# A nanobody against an MmcQ/YjbR family protein

The target is an MmcQ/YjbR family DNA-binding protein from Bacteroidota.

Target sequence: MDVFYSPYLNFLRQTVEHLPAVTEKLCFETPAFYVNDKLFARIREDGETLVINTEERDKWIEEDPDTFYITDHYLKSKYMLISLSSVKQVTLKELLTRAWKNRAPKKLLKLFEENNE

Starting nanobody, numbered sequentially rather than by an antibody scheme: EVQLVESGGGLVQPGGSLRLSCAASGRIIKINQMAWYRQAPGKGRELVAGIEGDDLIHYADSVKGRFTISRDNAKNTLYLQMNSLRPEDTAVYYCVAEVKIPASAGGPTRIPLEYWGQGTLVTVSS

Computed backbone of the complex, before any changes:
Amino acid sequence: MDVFYSPYLNFLRQTVEHLPAVTEKLCFETPAFYVNDKLFARIREDGETLVINTEERDKWIEEDPDTFYITDHYLKSKYMLISLSSVKQVTLKELLTRAWKNRAPKKLLKLFEENNE
Amino acid sequence: EVQLVESGGGLVQPGGSLRLSCAASGRIIKINQMAWYRQAPGKGRELVAGIEGDDLIHYADSVKGRFTISRDNAKNTLYLQMNSLRPEDTAVYYCVAEVKIPASAGGPTRIPLEYWGQGTLVTVSS
Repeated sequence: MDVFYSPYLNFLRQTVEHLPAVTEKLCFETPAFYVNDKLFARIREDGETLVINTEERDKWIEEDPDTFYITDHYLKSKYMLISLSSVKQVTLKELLTRAWKNRAPKKLLKLFEENNE
Repeated sequence: EVQLVESGGGLVQPGGSLRLSCAASGRIIKINQMAWYRQAPGKGRELVAGIEGDDLIHYADSVKGRFTISRDNAKNTLYLQMNSLRPEDTAVYYCVAEVKIPASAGGPTRIPLEYWGQGTLVTVSS
């Protein structure tokens, strides 16, 4: 039985644990994180690359292109690739929180921001 | 009763092109994900390409650069443009969708359901 493995999966689960209404399911046969049925992050098949929703892709790629990048078919999307072996944990947590915020319904986002300020 | 109907399969010579279509019909609130799978004779089904939401695209390594997936949300239709076809692309191609449908009380369901088409045969042969 084929079981997906990534040394980073437990860390990703722990990192999103504080975000409300996150669900985990498969997307294109690998683990992915959703809020309100909207994808905000998925691990690629290699178990070492994260696909993440972002509005600030050009900024991250410019600052560290060895860690943050895209390939051709992501060009027209709001997604970026992250090398999980090279990204700093604090940066990854920030990016996952921002990705969740980009996809969360307005009502849920307001509750989250009120409870964390 | 969501239905997925594939079309566009056929016989083509190596190096040729085909364009597959998959039309979704029925009582649909939202289509979360659509994908193409294929099954060659004597083999299991394999993921070929998929779209999550509006803009996240995935391709199997064996088809990257040759196949292009797209969807038309207004028509609930998924497309697969297949260029530079090879004999190993010979398979039945299936459309798959994860679909949110109305509940019996007229509200949205919270758990999307997976639907499969009947398949369309693509044969790449001299």

All structures and effects described here are predictions from a structural model, plausible but untested by experiment.

## The loops facing target K25 and D37

The first mutant changes the binder's N to R at position 32, in CDR1, and P to N at position 112, in CDR3. It is predicted to bind more tightly than the starting design. N32 only grazes target D37, whereas the longer, positive R32 packs against it, forms a salt bridge and hydrogen bonds to its backbone, despite lying near the positive target K25. Position 112 trades a faint contact with target K25 for one with D37, and binder L56 loses contact with target L39. The arginine may explain the gain, but neither mutation is tested alone. This mutant becomes the working design.

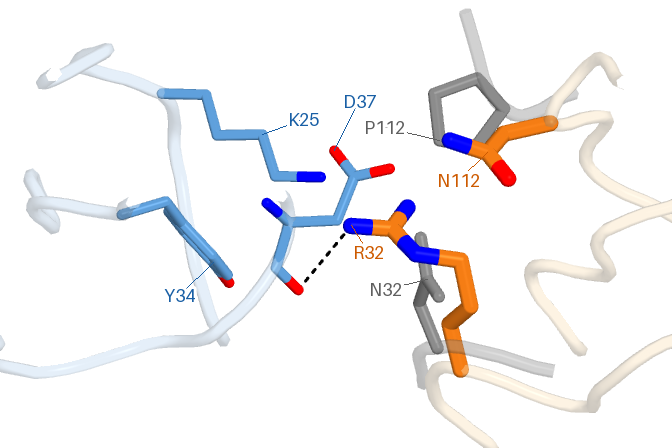
N to R at position 32 and P to N at position 112, with old side chains in gray, new ones in orange, and target K25, Y34 and D37 in blue. The close-ups each come from a single predicted structure, whose polar contacts are dashed; some don't hold up in repeat predictions, and the text doesn't count them.

Changing G to F at position 50, in CDR2, and E to R at position 98, in CDR3, is predicted to impair binding severely. In the working design, G50 lies at the edge of target F28, and E98 forms a salt bridge with target K25. The mutant cannot be placed reliably on the target. Arginine would turn an attraction into a repulsion, and phenylalanine may not fit where glycine does. Neither mutation is kept.

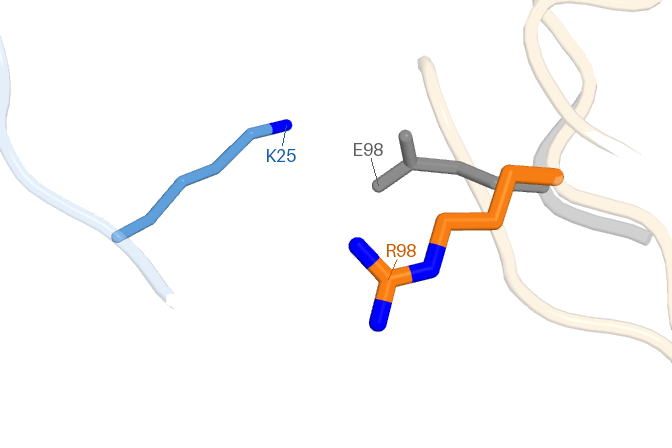
E to R at position 98, overlaid on the working design's pose beside target K25.

## The surface around target F28 and Y79

A mutant with R to K at position 32 and E to T at position 52, in CDR2, is predicted to bind more tightly. K32 keeps the salt bridge to target D37 but not the backbone hydrogen bond. E52 rests against target C27, F28, Y34 and L39 and hydrogen bonds to Y34, while the smaller T52 touches only F28.

Contacts also shift along CDR2. Binder D55 lets go of target S77, K78 and Y79, while binder D54 gains packing and a hydrogen bond with target Y79 and a salt bridge with target R103. This arrangement may be worth more than the contacts it replaces. Both mutations enter the working design.

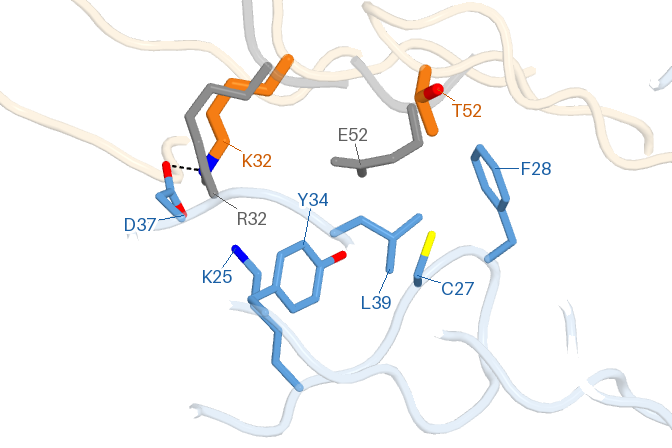
E to T at position 52 and R to K at position 32, with target K25, F28, Y34 and D37.

The combination of Q to M at position 33, in CDR1, and I to M at position 51, in CDR2, is predicted to impair binding. The local contacts do not explain why: position 33 still lies against target F28, and position 51 still skims it. Farther along, binder L56 exchanges target Y74 for F28 and L39, and the backbone hydrogen bond of binder I57 moves from target H73 to Y74. The loop may therefore sit less favorably. The working design is unchanged.

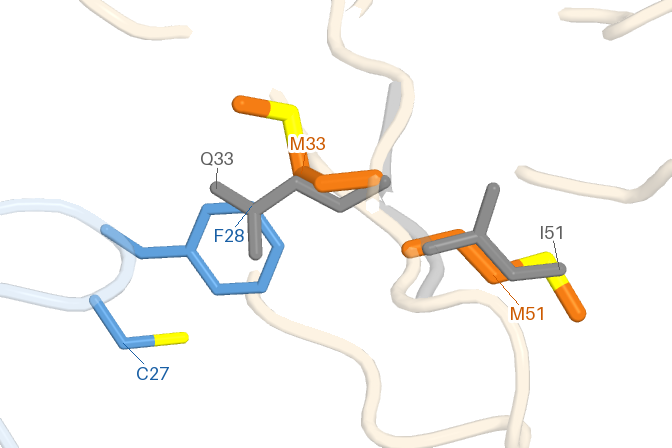
Q to M at position 33 and I to M at position 51, near target C27 and F28.

With D to I at position 54 and I to T at position 57, both in CDR2, the nanobody is predicted to bind much more weakly. No dependable complex emerges, so only the old contacts offer clues. Isoleucine cannot reproduce the hydrogen bond and salt bridge that D54 makes with target Y79 and R103. Threonine could keep the backbone bond to target H73, but offers it less nonpolar surface than I57 does. The mutant is set aside.

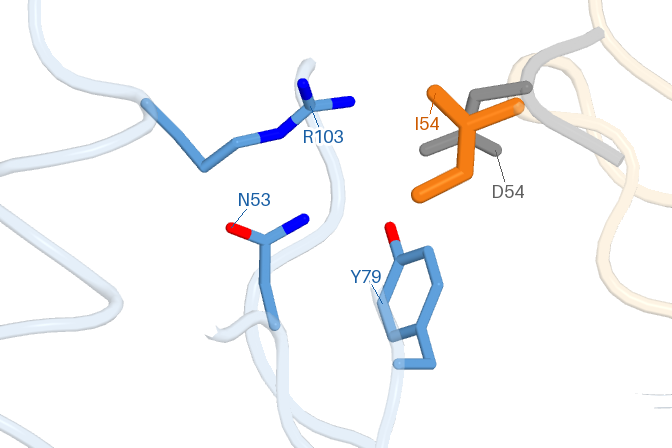
D to I at position 54, superimposed on the working design's pose with target N53, Y79 and R103.

Mutating I to F at position 51 and D to R at position 54 is predicted to impair binding greatly, and leaves the bound position uncertain. I51 has little contact with target F28, though a ring there could disturb the nanobody's own packing. Arginine at 54 would face target R103 with a like charge, a plausible cause of the loss. Both mutations are dropped.

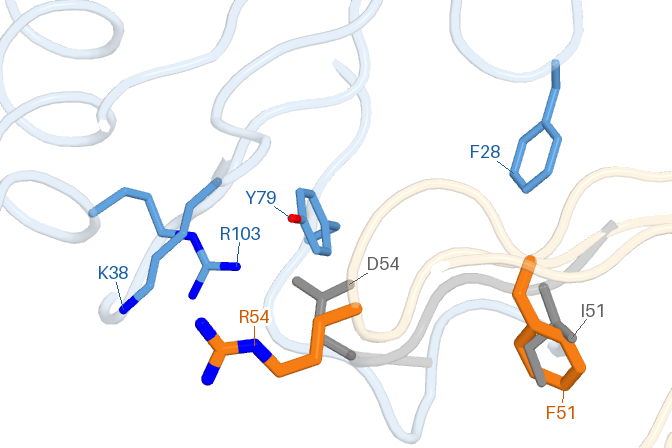
D to R at position 54 and I to F at position 51, overlaid on the working design's pose with target F28, K38, Y79 and R103.

## The patch around target H73 and its neighbors

The next mutant carries K to Y at position 32 and L to V at position 56, in CDR2, and is predicted to bind far more weakly. Y32 only brushes target D37, with no salt bridge. L56 nestles against target V51, Y74 and Y79, while the shorter V56 keeps V51 and Y79 but touches L39 in place of Y74. Binder I57 also loses its backbone bond to target H73. Leucine's reach may help seat the loop, although the two mutations cannot be separated. The working design stands.

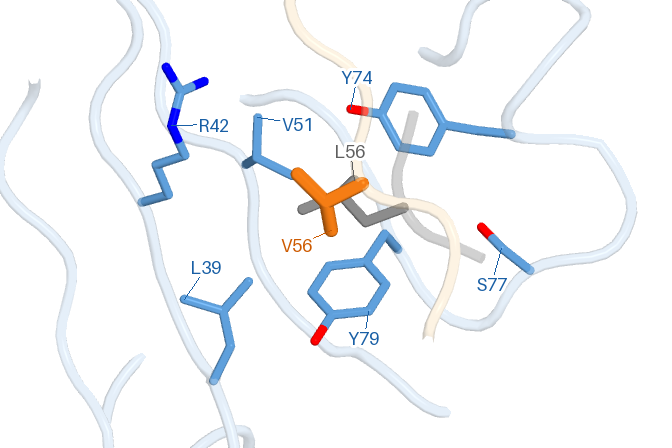
L to V at position 56, among target L39, V51, Y74 and Y79.

Two CDR2 mutations, I to P at position 57 and H to A at position 58, are together predicted to impair binding sharply. Proline still touches target H73, but the backbone hydrogen bond disappears, perhaps because proline lacks an amide hydrogen and constrains the chain. Alanine still meets target F28, with less surface to offer than histidine. The salt bridge between binder E98 and target K25 is also lost. The pair is not retained.

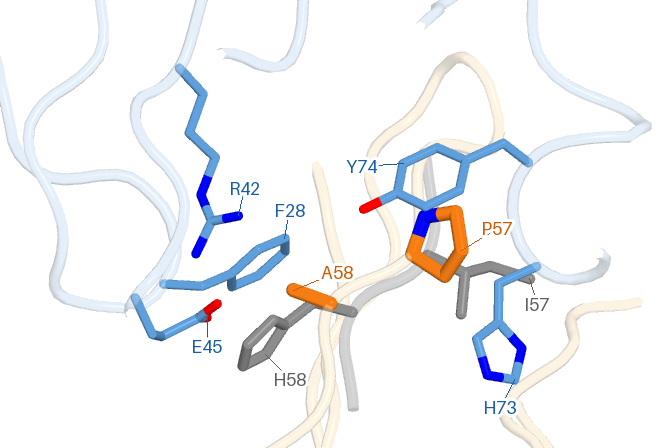
H to A at position 58 and I to P at position 57, with target F28, H73 and Y74.

Much weaker binding is predicted for G to A at position 50 combined with N to H at position 112. In the working design, G50 borders target F28, and N112 now hydrogen bonds to target K25. The mutant has no well-defined placement. Even a methyl group may crowd position 50, or histidine may fail to replace the asparagine's bond. The binder keeps G50 and N112.

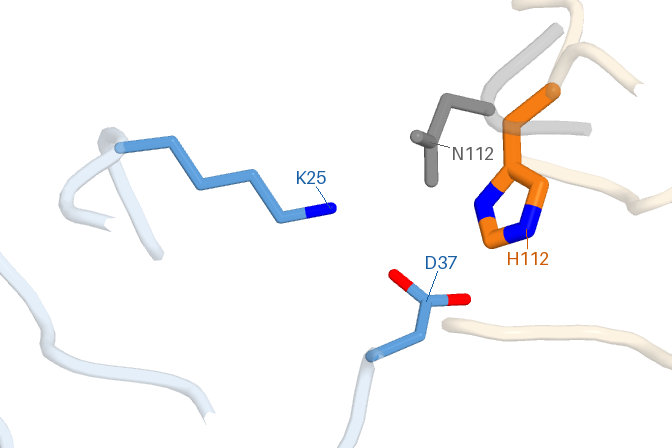
N to H at position 112, laid over the working design's pose near target K25 and D37.

Pairing Q to P at position 33 with H to A at position 58 is predicted to impair binding severely. Both original side chains lean on target F28, and no convincing complex forms without them. Proline may distort the backbone, while alanine again removes a ring from beside F28. Neither is carried forward.

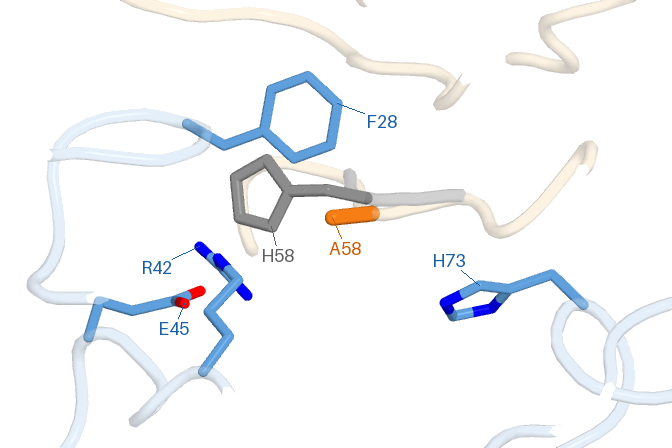
H to A at position 58, overlaid on the working design's pose with target F28, R42, E45 and H73.

## The edge at target D37 and K38

Changing K to L at position 32 and G to Q at position 53, in CDR2, is predicted to improve binding. L32 gives up the salt bridge and scarcely reaches target D37, but it also removes a positive charge from beside target K25. G53 has no lasting target contact, whereas Q53 lightly touches target D37 and K38. These sparse contacts do not clearly explain the gain, though relief of repulsion may contribute. The salt bridge at position 32 appears dispensable, and this mutant becomes the working design.

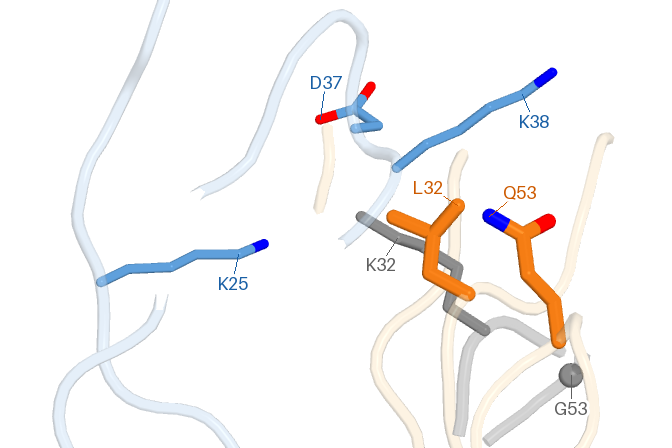
K to L at position 32 and G to Q at position 53, beside target K25, D37 and K38.

## The CDR2 face and nearby residues

A mutant with L to G at position 56 and I to L at position 57 is predicted to bind far more weakly, and its orientation on the target is unresolved. Glycine removes the side chain that covers target V51, Y74 and Y79 and makes the loop more flexible. Leucine at 57 is a milder change, but could alter the fit against target H73. The mutant is discarded.

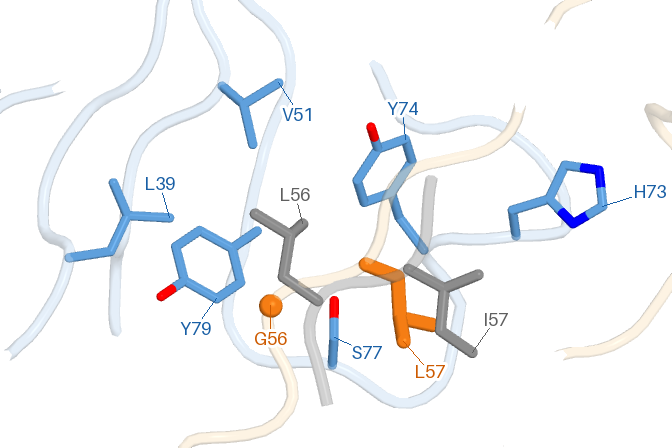
L to G at position 56 and I to L at position 57, with target V51, H73, Y74 and Y79.

Introducing T to F at position 52 and G to S at position 107, in CDR3, is predicted to impair binding greatly. T52 sits against target F28, while G107 makes no consistent contact. With no trustworthy structure for the mutant, crowding by the new ring is a reasonable but unproven explanation. The working design stays as it is.

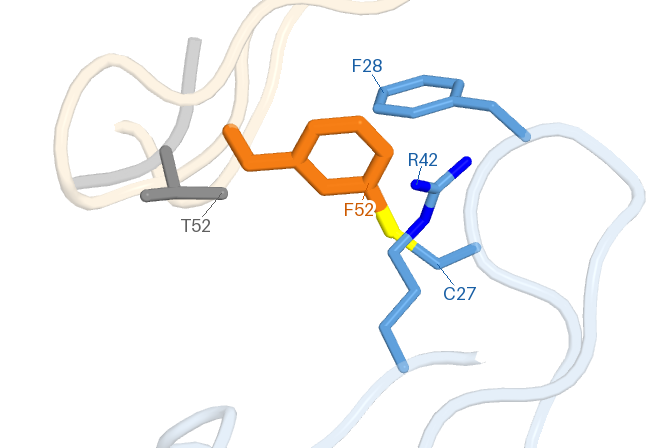
T to F at position 52, near target C27, F28 and R42.

With Q to L at position 33 and H to G at position 58, binding is predicted to be much weaker. Q33 now only skims target C27, F28 and Y34, and L33 makes fuller contact with F28. G58, however, nearly loses the contact that histidine makes with that ring. Added packing on one side may not compensate for its loss on another. Neither mutation is adopted.

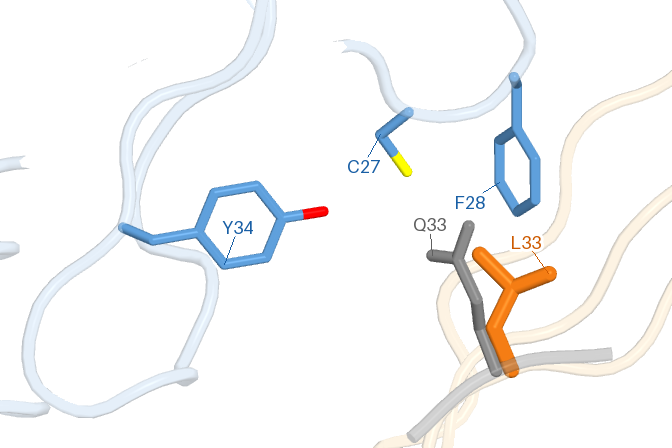
Q to L at position 33, beside target C27, F28 and Y34.

The mutant with G to V at position 50 and L to D at position 56 is predicted to bind far more weakly, with no reliable bound arrangement. Valine adds branched bulk near target F28, and aspartate would put a charge against the largely nonpolar surface of target V51, Y74 and Y79. Either could account for the loss, and both are rejected.

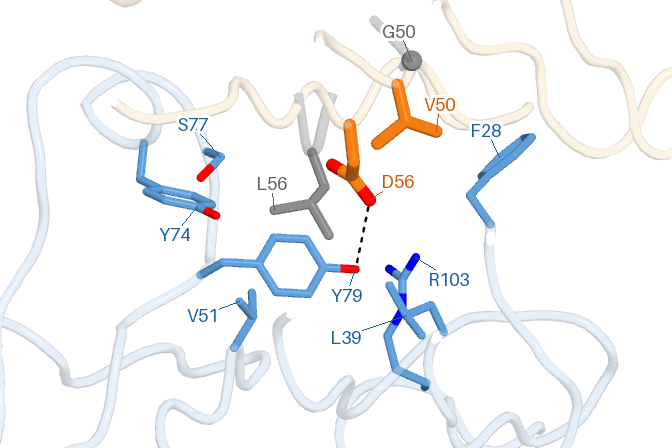
L to D at position 56 and G to V at position 50, with target F28, V51, Y74 and Y79.

## What the target asks of a binder

The best design of the series differs from the start by carrying L32, T52, Q53 and N112. It is predicted to bind far more tightly than the starting nanobody, with moderate confidence in the modelled interface.

Final sequence: EVQLVESGGGLVQPGGSLRLSCAASGRIIKILQMAWYRQAPGKGRELVAGITQDDLIHYADSVKGRFTISRDNAKNTLYLQMNSLRPEDTAVYYCVAEVKIPASAGGPTRINLEYWGQGTLVTVSS

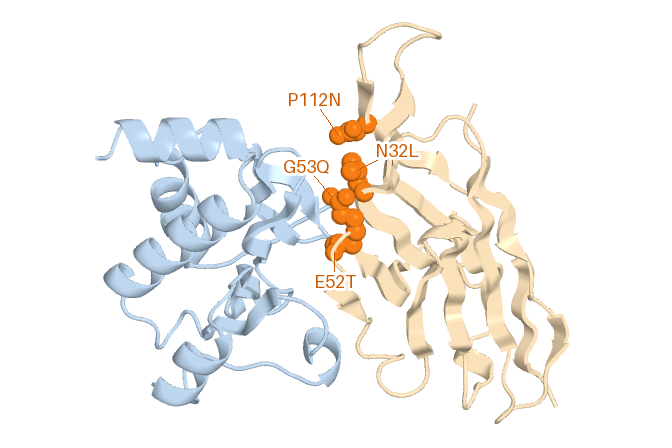
The final complex, with the target in pale blue, the binder in pale orange, and side chains that differ from the start as orange spheres.

The predictions favor an interface centered on CDR2, although the paired mutations leave each residue's share an inference. They favor an acidic side chain at 54 for target Y79 and R103, and a leucine-sized hydrophobic one at 56 for target V51, Y74 and Y79. Binder I57 and Y59 lie against target H73, with I57 adding a backbone hydrogen bond. A compact T52, the ring of H58 and framework L47 gather around target F28.

Polar contacts surround this center. Binder Y37 hydrogen bonds to target E29, binder E98 pairs with target K25, and binder K100 and N112 engage target D37. Position 32 does not appear to need a charge.

The predictions argue against replacing glycine at 50, placing a bulky ring at 52, reversing the charge at 54 or 98, shortening or charging 56, introducing proline at 33 or 57, and stripping the ring from 58.